Side-chain swaps in a nanobody against a YceI-like protein

The target, a lipid/polyisoprenoid-binding YceI-like domain-containing protein from Roseobacteraceae: MRLANIILAGSLAAAPVYAAELAVPSGTYELKPTHSSLHWQVKHFGISNYTGSFTGLSATLELDAADPENSQLTATVNTASVDTGFPWPEAHDWNAEMAGPEWFNADAFPKAEFTATSLSMTGDNSGEMTGDLTFLGVTKPISMEVSLIGALGERKHADGAVMGFEAMAKFNRSDFGFGMLIPVASDEVTLFINAEFHQIVE

The starting nanobody: EVQLVESGGGLVQPGGSLRLSCAASDYPLRDYVNGWYRQAPGKGREFVAAIDLDDDLYYADSVKGRFTISRDNSKNTVYLQMNSLRAEDTAVYYCAAMDISEIFSGYWGQGTQVTVSS

Predicted structure:
Amino acid sequence: MRLANIILAGSLAAAPVYAAELAVPSGTYELKPTHSSLHWQVKHFGISNYTGSFTGLSATLELDAADPENSQLTATVNTASVDTGFPWPEAHDWNAEMAGPEWFNADAFPKAEFTATSLSMTGDNSGEMTGDLTFLGVTKPISMEVSLIGALGERKHADGAVMGFEAMAKFNRSDFGFGMLIPVASDEVTLFINAEFHQIVE
Amino acid sequence: EVQLVESGGGLVQPGGSLRLSCAASDYPLRDYVNGWYRQAPGKGREFVAAIDLDDDLYYADSVKGRFTISRDNSKNTVYLQMNSLRAEDTAVYYCAAMDISEIFSGYWGQGTQVTVSS
């Protein structure tokens, strides 16, 4: 009888609760460095893009799963971890020079720090995040577009929830007093970020 | 050997003017992007002004309207005219000639000190 199946389907319609069951719990998540990356890009002579990275990353997300805009994020980059990808390091150690006093001056400024100040959702899995970047001792707001790539909910055994994000930001590095080779290496920097956050469980 | 030599630095009062010069002996500066940068103690090297291969001009916001970069190809020299000088303009000023064949290098002068104080 369709009526009995409709009633049971109404009870089984609680099964569409899968969208809520796929939600990750509120709590503390930490960036997993082995599954995360930060790449920086500048234009070279306006002709091509040069892309490098920083390998020393850490971040903590205090997630409010019911109200994601109320979550808190802090992130840190080790400035000495710059990786230029220059293909001939024996000819010139650009990683060491860019960590040096004429560039990032990592001895004086060992960290770049980001603290999120707001998140505005732009879609179901996307938003615009603004936060304060401290770089070379200068603090300025930057904005980035953030997308949730995927999530794994809590599991029965051992491992907590996991979320993966991608983000893109653009800013002018001269705003932080970093003007080396402007304009041949562009003032505008594009950041490409991939971050995997793992729930801290007891 | 390629060398850049800055000159024209000195002590000046606030509101005063200086003209910096960057001369090259061994290559035509017009074949390079030429720039001025400055560094105060304990700070990074900041951008001041540049002139590119198409003679397009670039200025840091902090100097726009006060400083003028120019290039005289007949003298193989780049100039920085600095007007309305302020205490925060105090730094060692460096000129650079930047070549597209290098990603993060160029030719640099030794620097010239500019001090703005009463």
């Amino acid at each position: 009888m369709r009526l009995a199946n409709i009633i049971l389907a109404g009870s089984l319609a609680a099964a569409p609760v899968y969208a809520a069951e796929l939600a990750v719990p509120s709590g503390t998540y930490e960036l997993k460095p082995t599954h995360s990356s930060l790449h920086w890009q500048v234009k070279h002579f306006g002709i091509s893009n040069y892309t490098g990275s920083f390998t020393g990353l850490s971040a903590t997300l205090e997630l409010d799963a019911a109200d994601p805009e109320n979550s808190q994020l802090t992130a840190t980059v080790n400035t000495a971890s710059v990786d230029t990808g220059f293909p001939w390091p024996e000819a010139h150690d650009w990683n060491a020079e860019m960590a040096g006093p004429e560039w990032f001056n990592a001895d004086a400024f060992p960290k770049a720090e980001f603290t999120a100040t707001s998140l505005s959702m732009t879609g179901d899995n996307s938003g615009e995040m603004t936060g304060d970047l401290t770089f070379l001792g200068v603090t300025k707001p930057i904005s980035m577009e953030v997308s949730l790539i995927g999530a794994l909910g809590e599991r029965k055994h051992a491992d907590g929830a996991v979320m993966g994000f991608e983000a893109m930001a653009k800013f002018n590095r001269s705003d932080f007093g970093f003007g080396m080779l402007i304009p041949v290496a562009s003032d505008e920097v594009t950041l490409f970020i991939n971050a995997e956050f793992h729930q801290i469980v007891e | 050997e390629v060398q850049l030599v800055e000159s024209g630095g000195g002590l000046v009062q606030p509101g005063g003017s200086l003209r910096l010069s960057c001369a090259a002996s061994d290559y035509p500066l017009r074949d390079y992007v030429n720039g001025w940068y400055r560094q105060a103690p304990g700070k990074g090297r900041e951008f001041v002004a540049a002139i590119d291969l198409d003679d397009d001009l670039y200025y840091a916001d902090s100097v726009k309207g006060r400083f003028t970069i120019s290039r005289d190809n007949s003298k193989n020299t780049v100039y920085l005219q600095m007007n309305s000088l302020r205490a925060e303009d105090t730094a060692v000023y460096y000129c650079a000639a930047m070549d597209i064949s290098e990603i993060f290098s160029g030719y640099w002068g030794q620097g010239t000190q500019v001090t703005v104080s009463s």

The site spans target strands around Trp40, His44 and Tyr50, helical Trp94 and Met98, and loops carrying Phe45 and Gly179 through Val184. The binder's framework and CDR2 meet that last loop, while CDR3 reaches the aromatic residues. Numbering is sequential along each chain, not by an antibody scheme.

All structures and binding outcomes here are predicted, not measured. Each step makes swaps in the binder and is compared with the baseline, the best design so far.

1. Problem: How does Val33Phe+Ser105Val, in CDR1 and CDR3, compare with the start? Solution: It is a predicted loss. Phe33 keeps valine's contacts with target Phe45 and Val184 and adds Pro183, while Val105 meets target Trp94 as serine did. The contacts do not explain the drop, and neither swap can be singled out.

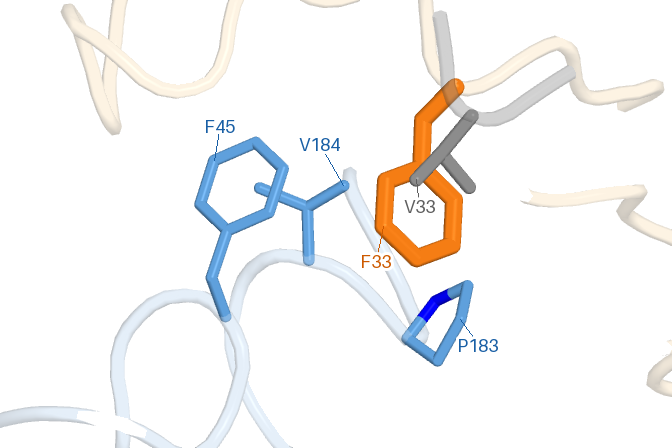
Val33Phe beside target Phe45, Pro183 and Val184, with the old side chain gray, the new one orange and target residues blue. Only one of the repeated predictions is pictured each time, with dashes for its possible hydrogen bonds; the discussion ignores those that don't recur across predictions.

2. Problem: What does Asp99Leu+Ser105Val do in CDR3? Solution: Predicted affinity is lower. Leu99 only grazes target Phe45, like aspartate, so its hydrophobic side chain finds little to cover. Val105 stays against target Trp94, and binder Phe104 trades target Met98 for Leu181. Both losing designs share Val105, which makes it a suspect, though it is not tested alone.

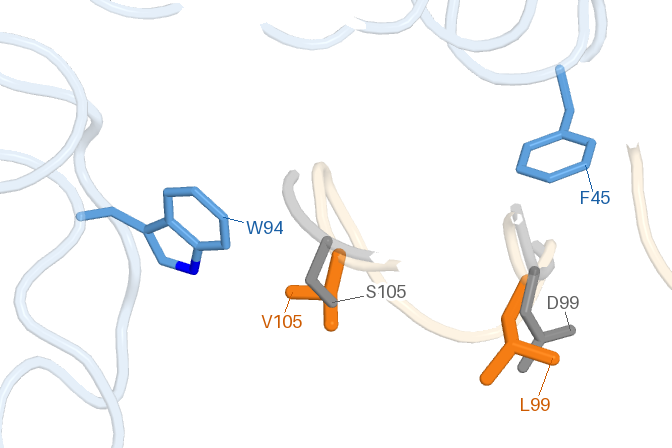
Asp99Leu+Ser105Val with target Phe45 and Trp94.

3. Problem: How does Ile103Val+Ser105Thr fare in CDR3? Solution: It ranks about level with the baseline. The shorter Val103 gives up isoleucine's contacts with target Tyr50 and Phe86, while Thr105 remains against target Trp94. Those lost contacts seem dispensable here, unless threonine compensates.

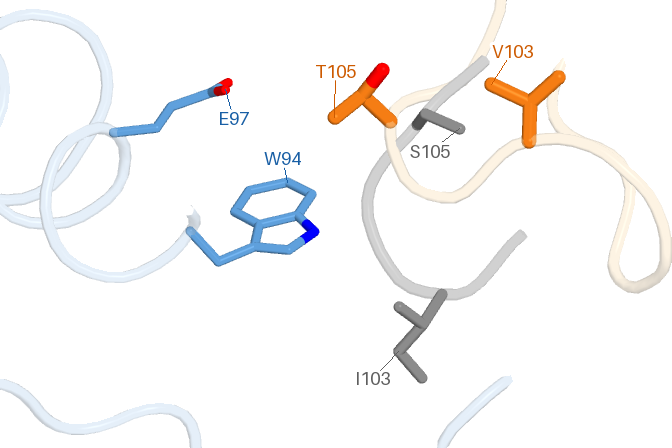
Ile103Val+Ser105Thr with target Trp94 and Glu97.

4. Problem: What follows from Asp99Glu+Ser105Thr? Solution: Predicted affinity is essentially unchanged. Glu99 keeps the negative charge and the glancing contact with target Phe45. Thr105 reaches target Leu181 as well as Trp94, but binder Ile103 loses target Tyr50 and binder Phe104 loses target Met98, so the changes may cancel.

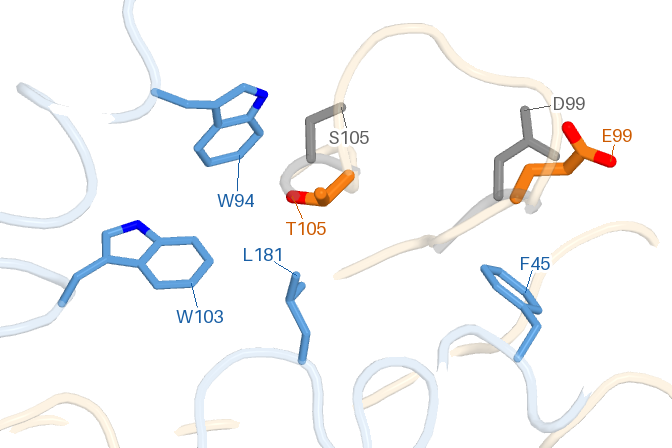
Asp99Glu+Ser105Thr with target Phe45, Trp94, Trp103 and Leu181.

5. Problem: What is the effect of Ala50Tyr+Phe104Met, in CDR2 and CDR3? Solution: It is a large predicted loss, and the variant cannot be placed reliably on the target. Binder Ala50 rests against target Pro183 in the baseline, where a tyrosine may not fit. Phe104 sits among target Trp40, Tyr50, Thr84, Trp94, Met98 and Trp103, a largely aromatic pocket that flexible methionine may fill less well. Either swap could be responsible.

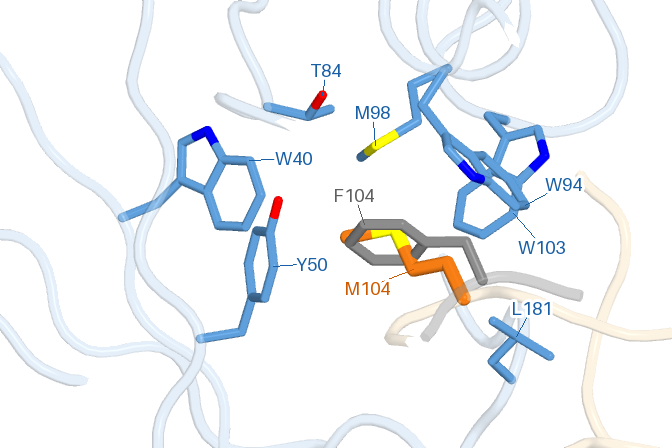
Phe104Met with target Trp40, Tyr50, Thr84, Trp94, Met98, Trp103 and Leu181.

6. Problem: What happens with Ser105Gly alone? Solution: It is computed to be favorable, and Gly105 enters the baseline. Contact with target Trp94 becomes marginal, while framework Gln39 gains a hydrogen bond to the backbone of target Pro101. Dropping a hydroxyl beside the indole ring, or freeing the backbone, may let the binder settle better.

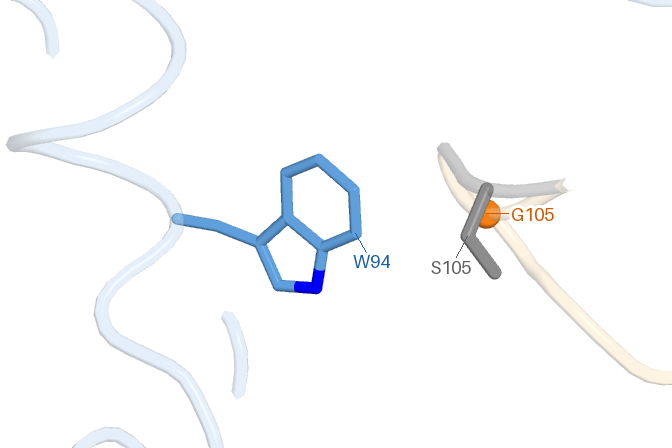
Ser105Gly beside target Trp94.

7. Problem: How does Phe104Leu, in CDR3, compare? Solution: It scores about even with the baseline, which stays. Leu104 leaves the aromatic pocket for target His92. Binder Ile103 loses target Tyr50 but gains a backbone hydrogen bond to target Trp94, and binder Glu102 loses its backbone bond to target His44. The loop apparently has an alternative arrangement, so the phenyl ring is not indispensable.

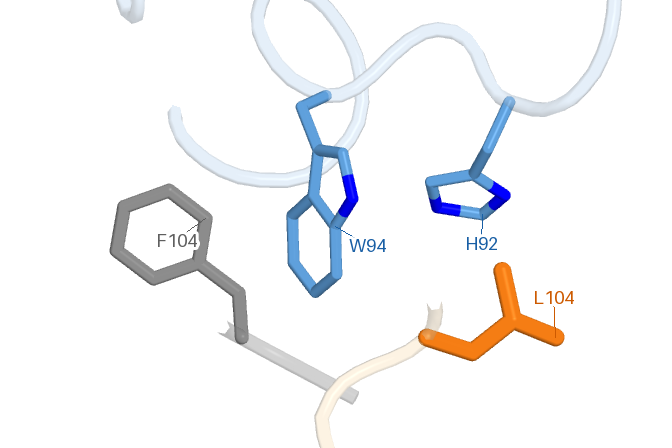
Phe104Leu with target His92 and Trp94.

8. Problem: What does Tyr58Arg do in CDR2? Solution: Predicted affinity hardly moves, and the swap is not kept. Arginine lies against target Pro183 as tyrosine does, probably because its long aliphatic stem can stand in for the ring.

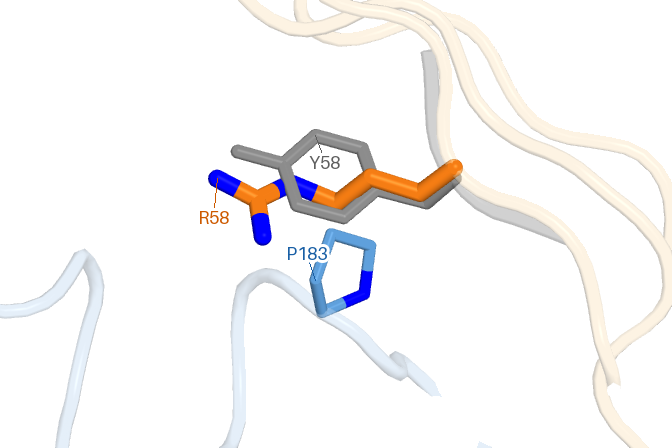
Tyr58Arg beside target Pro183.

9. Problem: How does Met98Gln+Gly106Ala, at the two ends of CDR3, fare? Solution: It ranks better, and both swaps carry forward. Gln98, similar in length to methionine, keeps the contacts with target Leu181 and Val184. Ala106 brushes target Leu181, where glycine has no lasting contact. Binder Asp52 now meets target Phe45 and binder Ile100 forms a backbone hydrogen bond to target His44, although binder Phe104 loses target Trp40. The loop may be better seated, but the credit belongs to the pair.

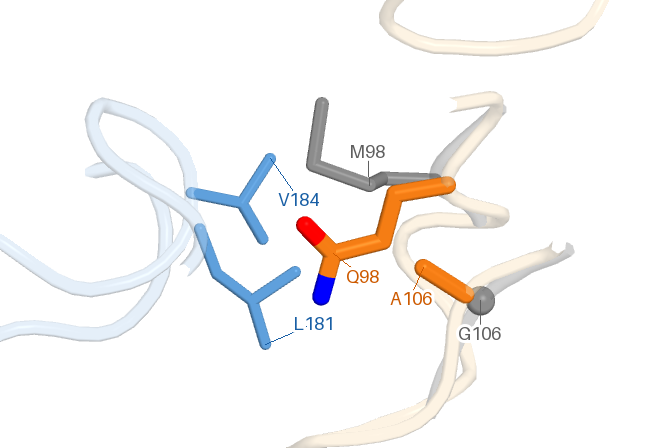
Met98Gln+Gly106Ala with target Leu181 and Val184.

10. Problem: What comes of Asp52Gln+Phe104Asn, in CDR2 and CDR3? Solution: Predicted affinity is far lower. Gln52 leaves target Phe45 and only skims Pro183. Asn104 exchanges the pocket for contact and a hydrogen bond with target His92. Framework Tyr37 and Arg45 lose their hold on target Gly179, and framework Glu46 loses target Gly177. A small polar amide is plausibly a poor match for the pocket, though Gln52 may share the blame.

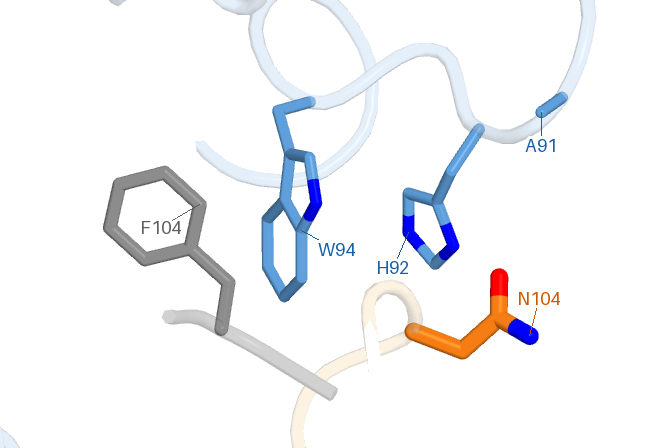
Phe104Asn with target Ala91, His92 and Trp94.

11. Problem: What does Gln98Pro+Ala106Val do to the ends of CDR3? Solution: It scores far below the baseline, with no trustworthy binding geometry. Both original residues lie by target Leu181, and Gln98 also meets target Val184. Proline removes a backbone hydrogen-bond donor and branched valine needs more room, so either could distort the base of the loop.

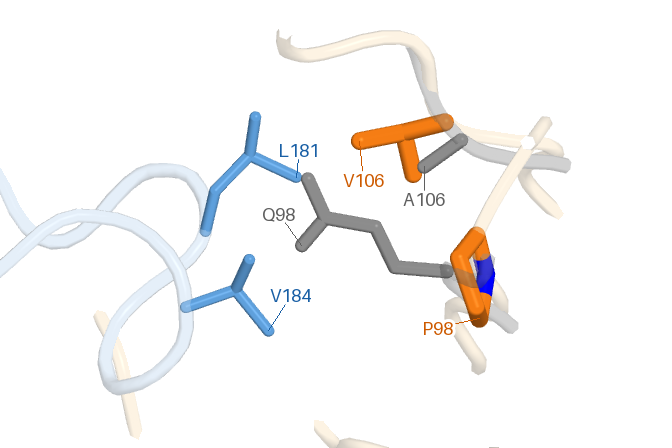
Gln98Pro+Ala106Val with target Leu181 and Val184.

12. Problem: How does Glu102Ser+Phe104Ile compare in CDR3? Solution: It is computed to be unfavorable. Ser102 loses glutamate's light touch on target His44, and Ile104 moves from the pocket to target His92. Leucine makes that move without penalty in step 7, so the difference may lie in the framework contacts with target Gly177 and Gly179, which are lost here as in step 10.

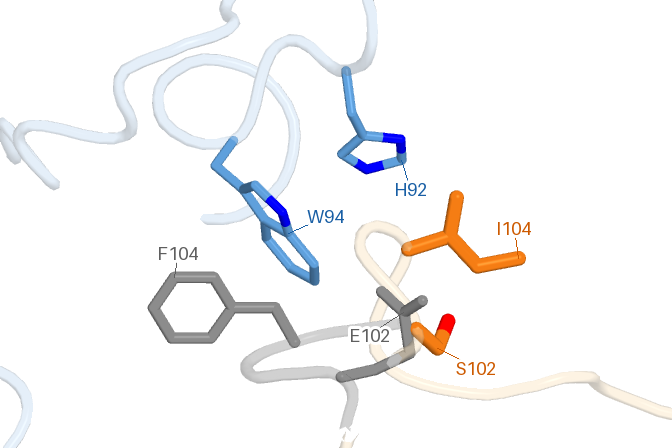
Glu102Ser+Phe104Ile with target His92 and Trp94.

13. Problem: What is the effect of Leu53Ala+Gly105Leu, in CDR2 and CDR3? Solution: It is a predicted gain and becomes the baseline. Position 53 has no persistent target contact before or after, whereas Leu105 lies against target Trp94, which glycine scarcely reaches. Binder Phe104 trades target Thr84 for Trp40, binder Ile103 trades target Phe86 for Ala185, and binder Ala106 closes on target Leu181. Leucine covering the indole is a plausible cause, but it is not isolated, and the results with glycine and valine argue against a simple size rule.

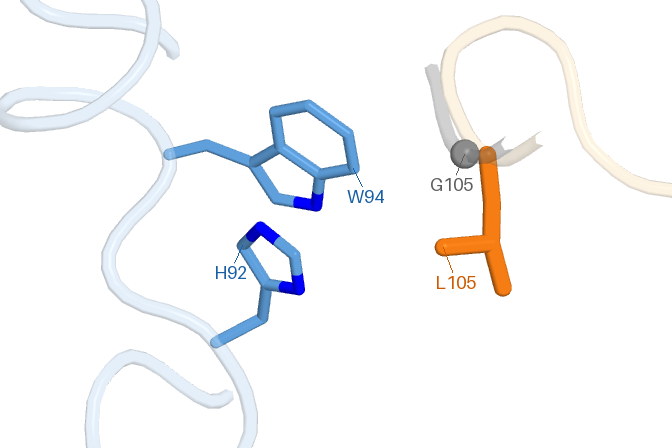
Gly105Leu with target His92 and Trp94.

14. Problem: How does Ile103Lys+Phe104Met fare in CDR3? Solution: It ranks far worse, and the binder shifts on the target. Lys103 loses isoleucine's contacts with target His44, Tyr50 and Ala185, while Met104 keeps only a trace of contact with target Trp94. Binder Ile100 also loses its backbone bond to target His44. Adding a charge and removing a ring together probably unseats this hydrophobic part of the loop.

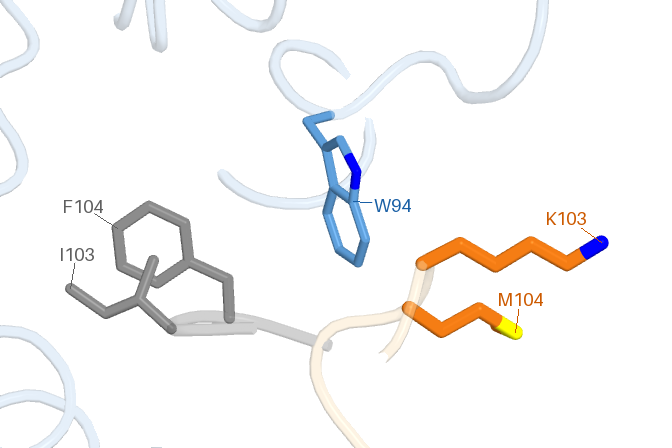
Ile103Lys+Phe104Met near target Trp94.

15. Problem: What does Ile100Tyr do in CDR3? Solution: There is no clear predicted gain or loss, so isoleucine stays. Tyr100 preserves the backbone bond to target His44 and the contact with target Phe45, and also reaches target Ile47. There seems to be room for a ring, without a reward for it.

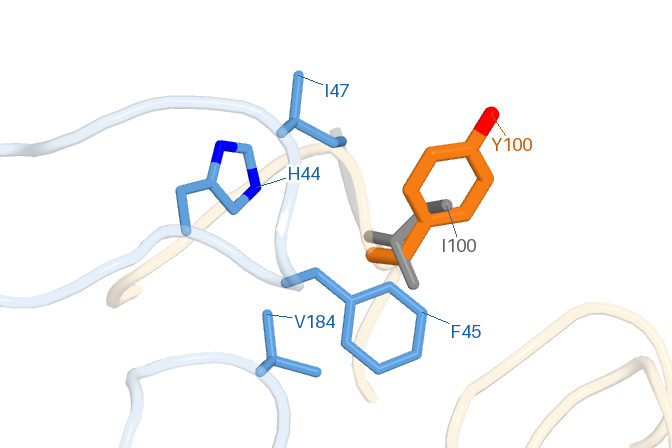
Ile100Tyr with target His44, Phe45, Ile47 and Val184.

16. Problem: What follows from Glu102Tyr+Ile103Ser? Solution: It is computed to be strongly unfavorable. Neither new residue holds the target: position 102 loses its faint contacts with target His44 and Val184, and position 103 loses target His44, Tyr50 and Ala185. Binder Phe104 also slips from target Trp40 and Met98, suggesting that a hydrophobic neighbor helps position it.

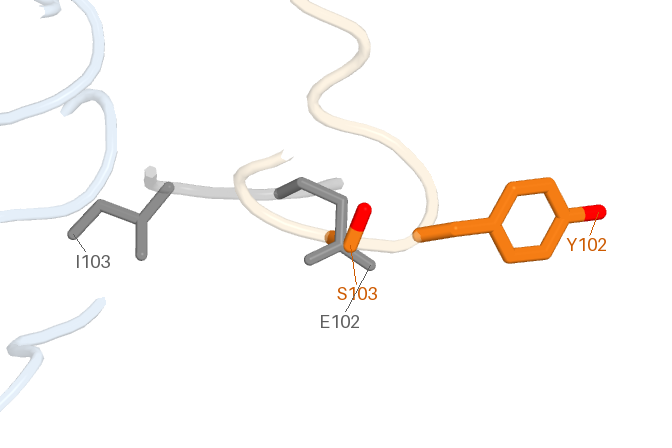
Glu102Tyr+Ile103Ser, with no target residue close enough to be drawn.

17. Problem: How does Glu102Tyr fare alone? Solution: It ranks about the same as the baseline and is not kept. Like glutamate, tyrosine just grazes target His44 and Val184. Framework Arg45 gains a salt bridge with target Glu102, while framework Gln39 loses its bond to target Pro101. This tolerance points to Ile103Ser as the likely cause of the loss in step 16.

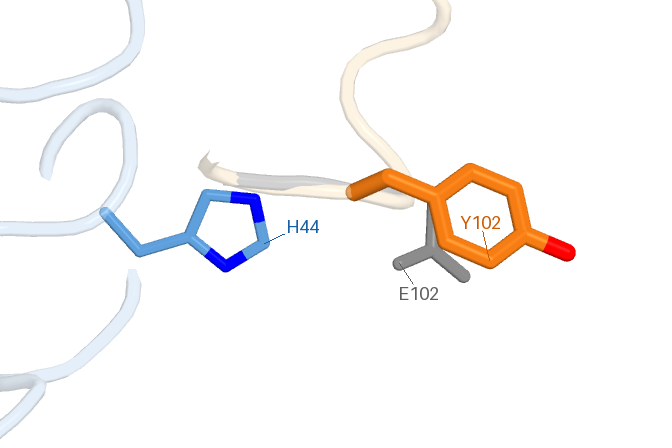
Glu102Tyr beside target His44.

The best design comes from step 13 and carries Leu53Ala+Met98Gln+Ser105Leu+Gly106Ala relative to the start. Its predicted affinity is far higher than the starting nanobody's, and its interface is modelled with confidence.

Final sequence: EVQLVESGGGLVQPGGSLRLSCAASDYPLRDYVNGWYRQAPGKGREFVAAIDADDDLYYADSVKGRFTISRDNSKNTVYLQMNSLRAEDTAVYYCAAQDISEIFLAYWGQGTQVTVSS

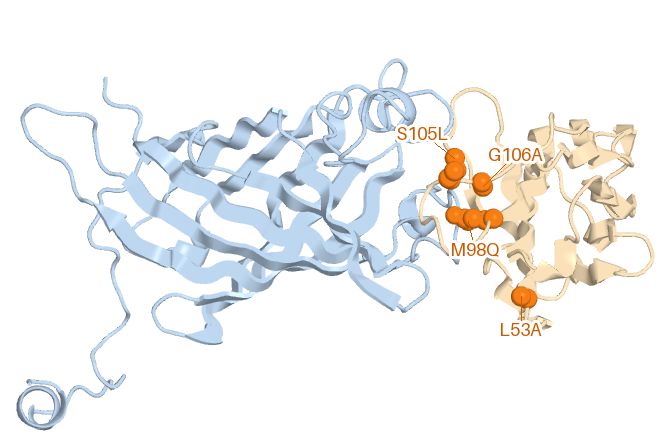
The final complex, target pale blue and binder pale orange, with side chains that differ from the start as orange spheres.

The predictions favor a binder that holds two parts of this target at once. Along the target loop from Gly177 to Val184, framework Tyr37, Arg45, Glu46, Phe47 and Trp108 supply close contact, with Tyr37 and Arg45 also hydrogen-bonding to its backbone. Binder Gln98 and Ala106 sit by target Leu181, and binder position 58 accepts tyrosine or arginine against target Pro183.

At the target's aromatic patch, the predictions favor hydrophobic CDR3 residues: isoleucine at 103, phenylalanine in the pocket at 104, and leucine at 105 against target Trp94. On earlier baselines, valine at 103 and leucine at 104 are tolerated, and glycine at 105 improves on serine. Binder position 100 takes isoleucine or tyrosine against target Phe45, with its backbone bonded to target His44, and binder position 102 takes glutamate or tyrosine.

The predictions most clearly disfavor a polar replacement at binder position 103. On the evidence of paired swaps only, they also argue against methionine, asparagine or isoleucine at 104, phenylalanine at 33, tyrosine at 50, proline at 98, and valine at 105 or 106.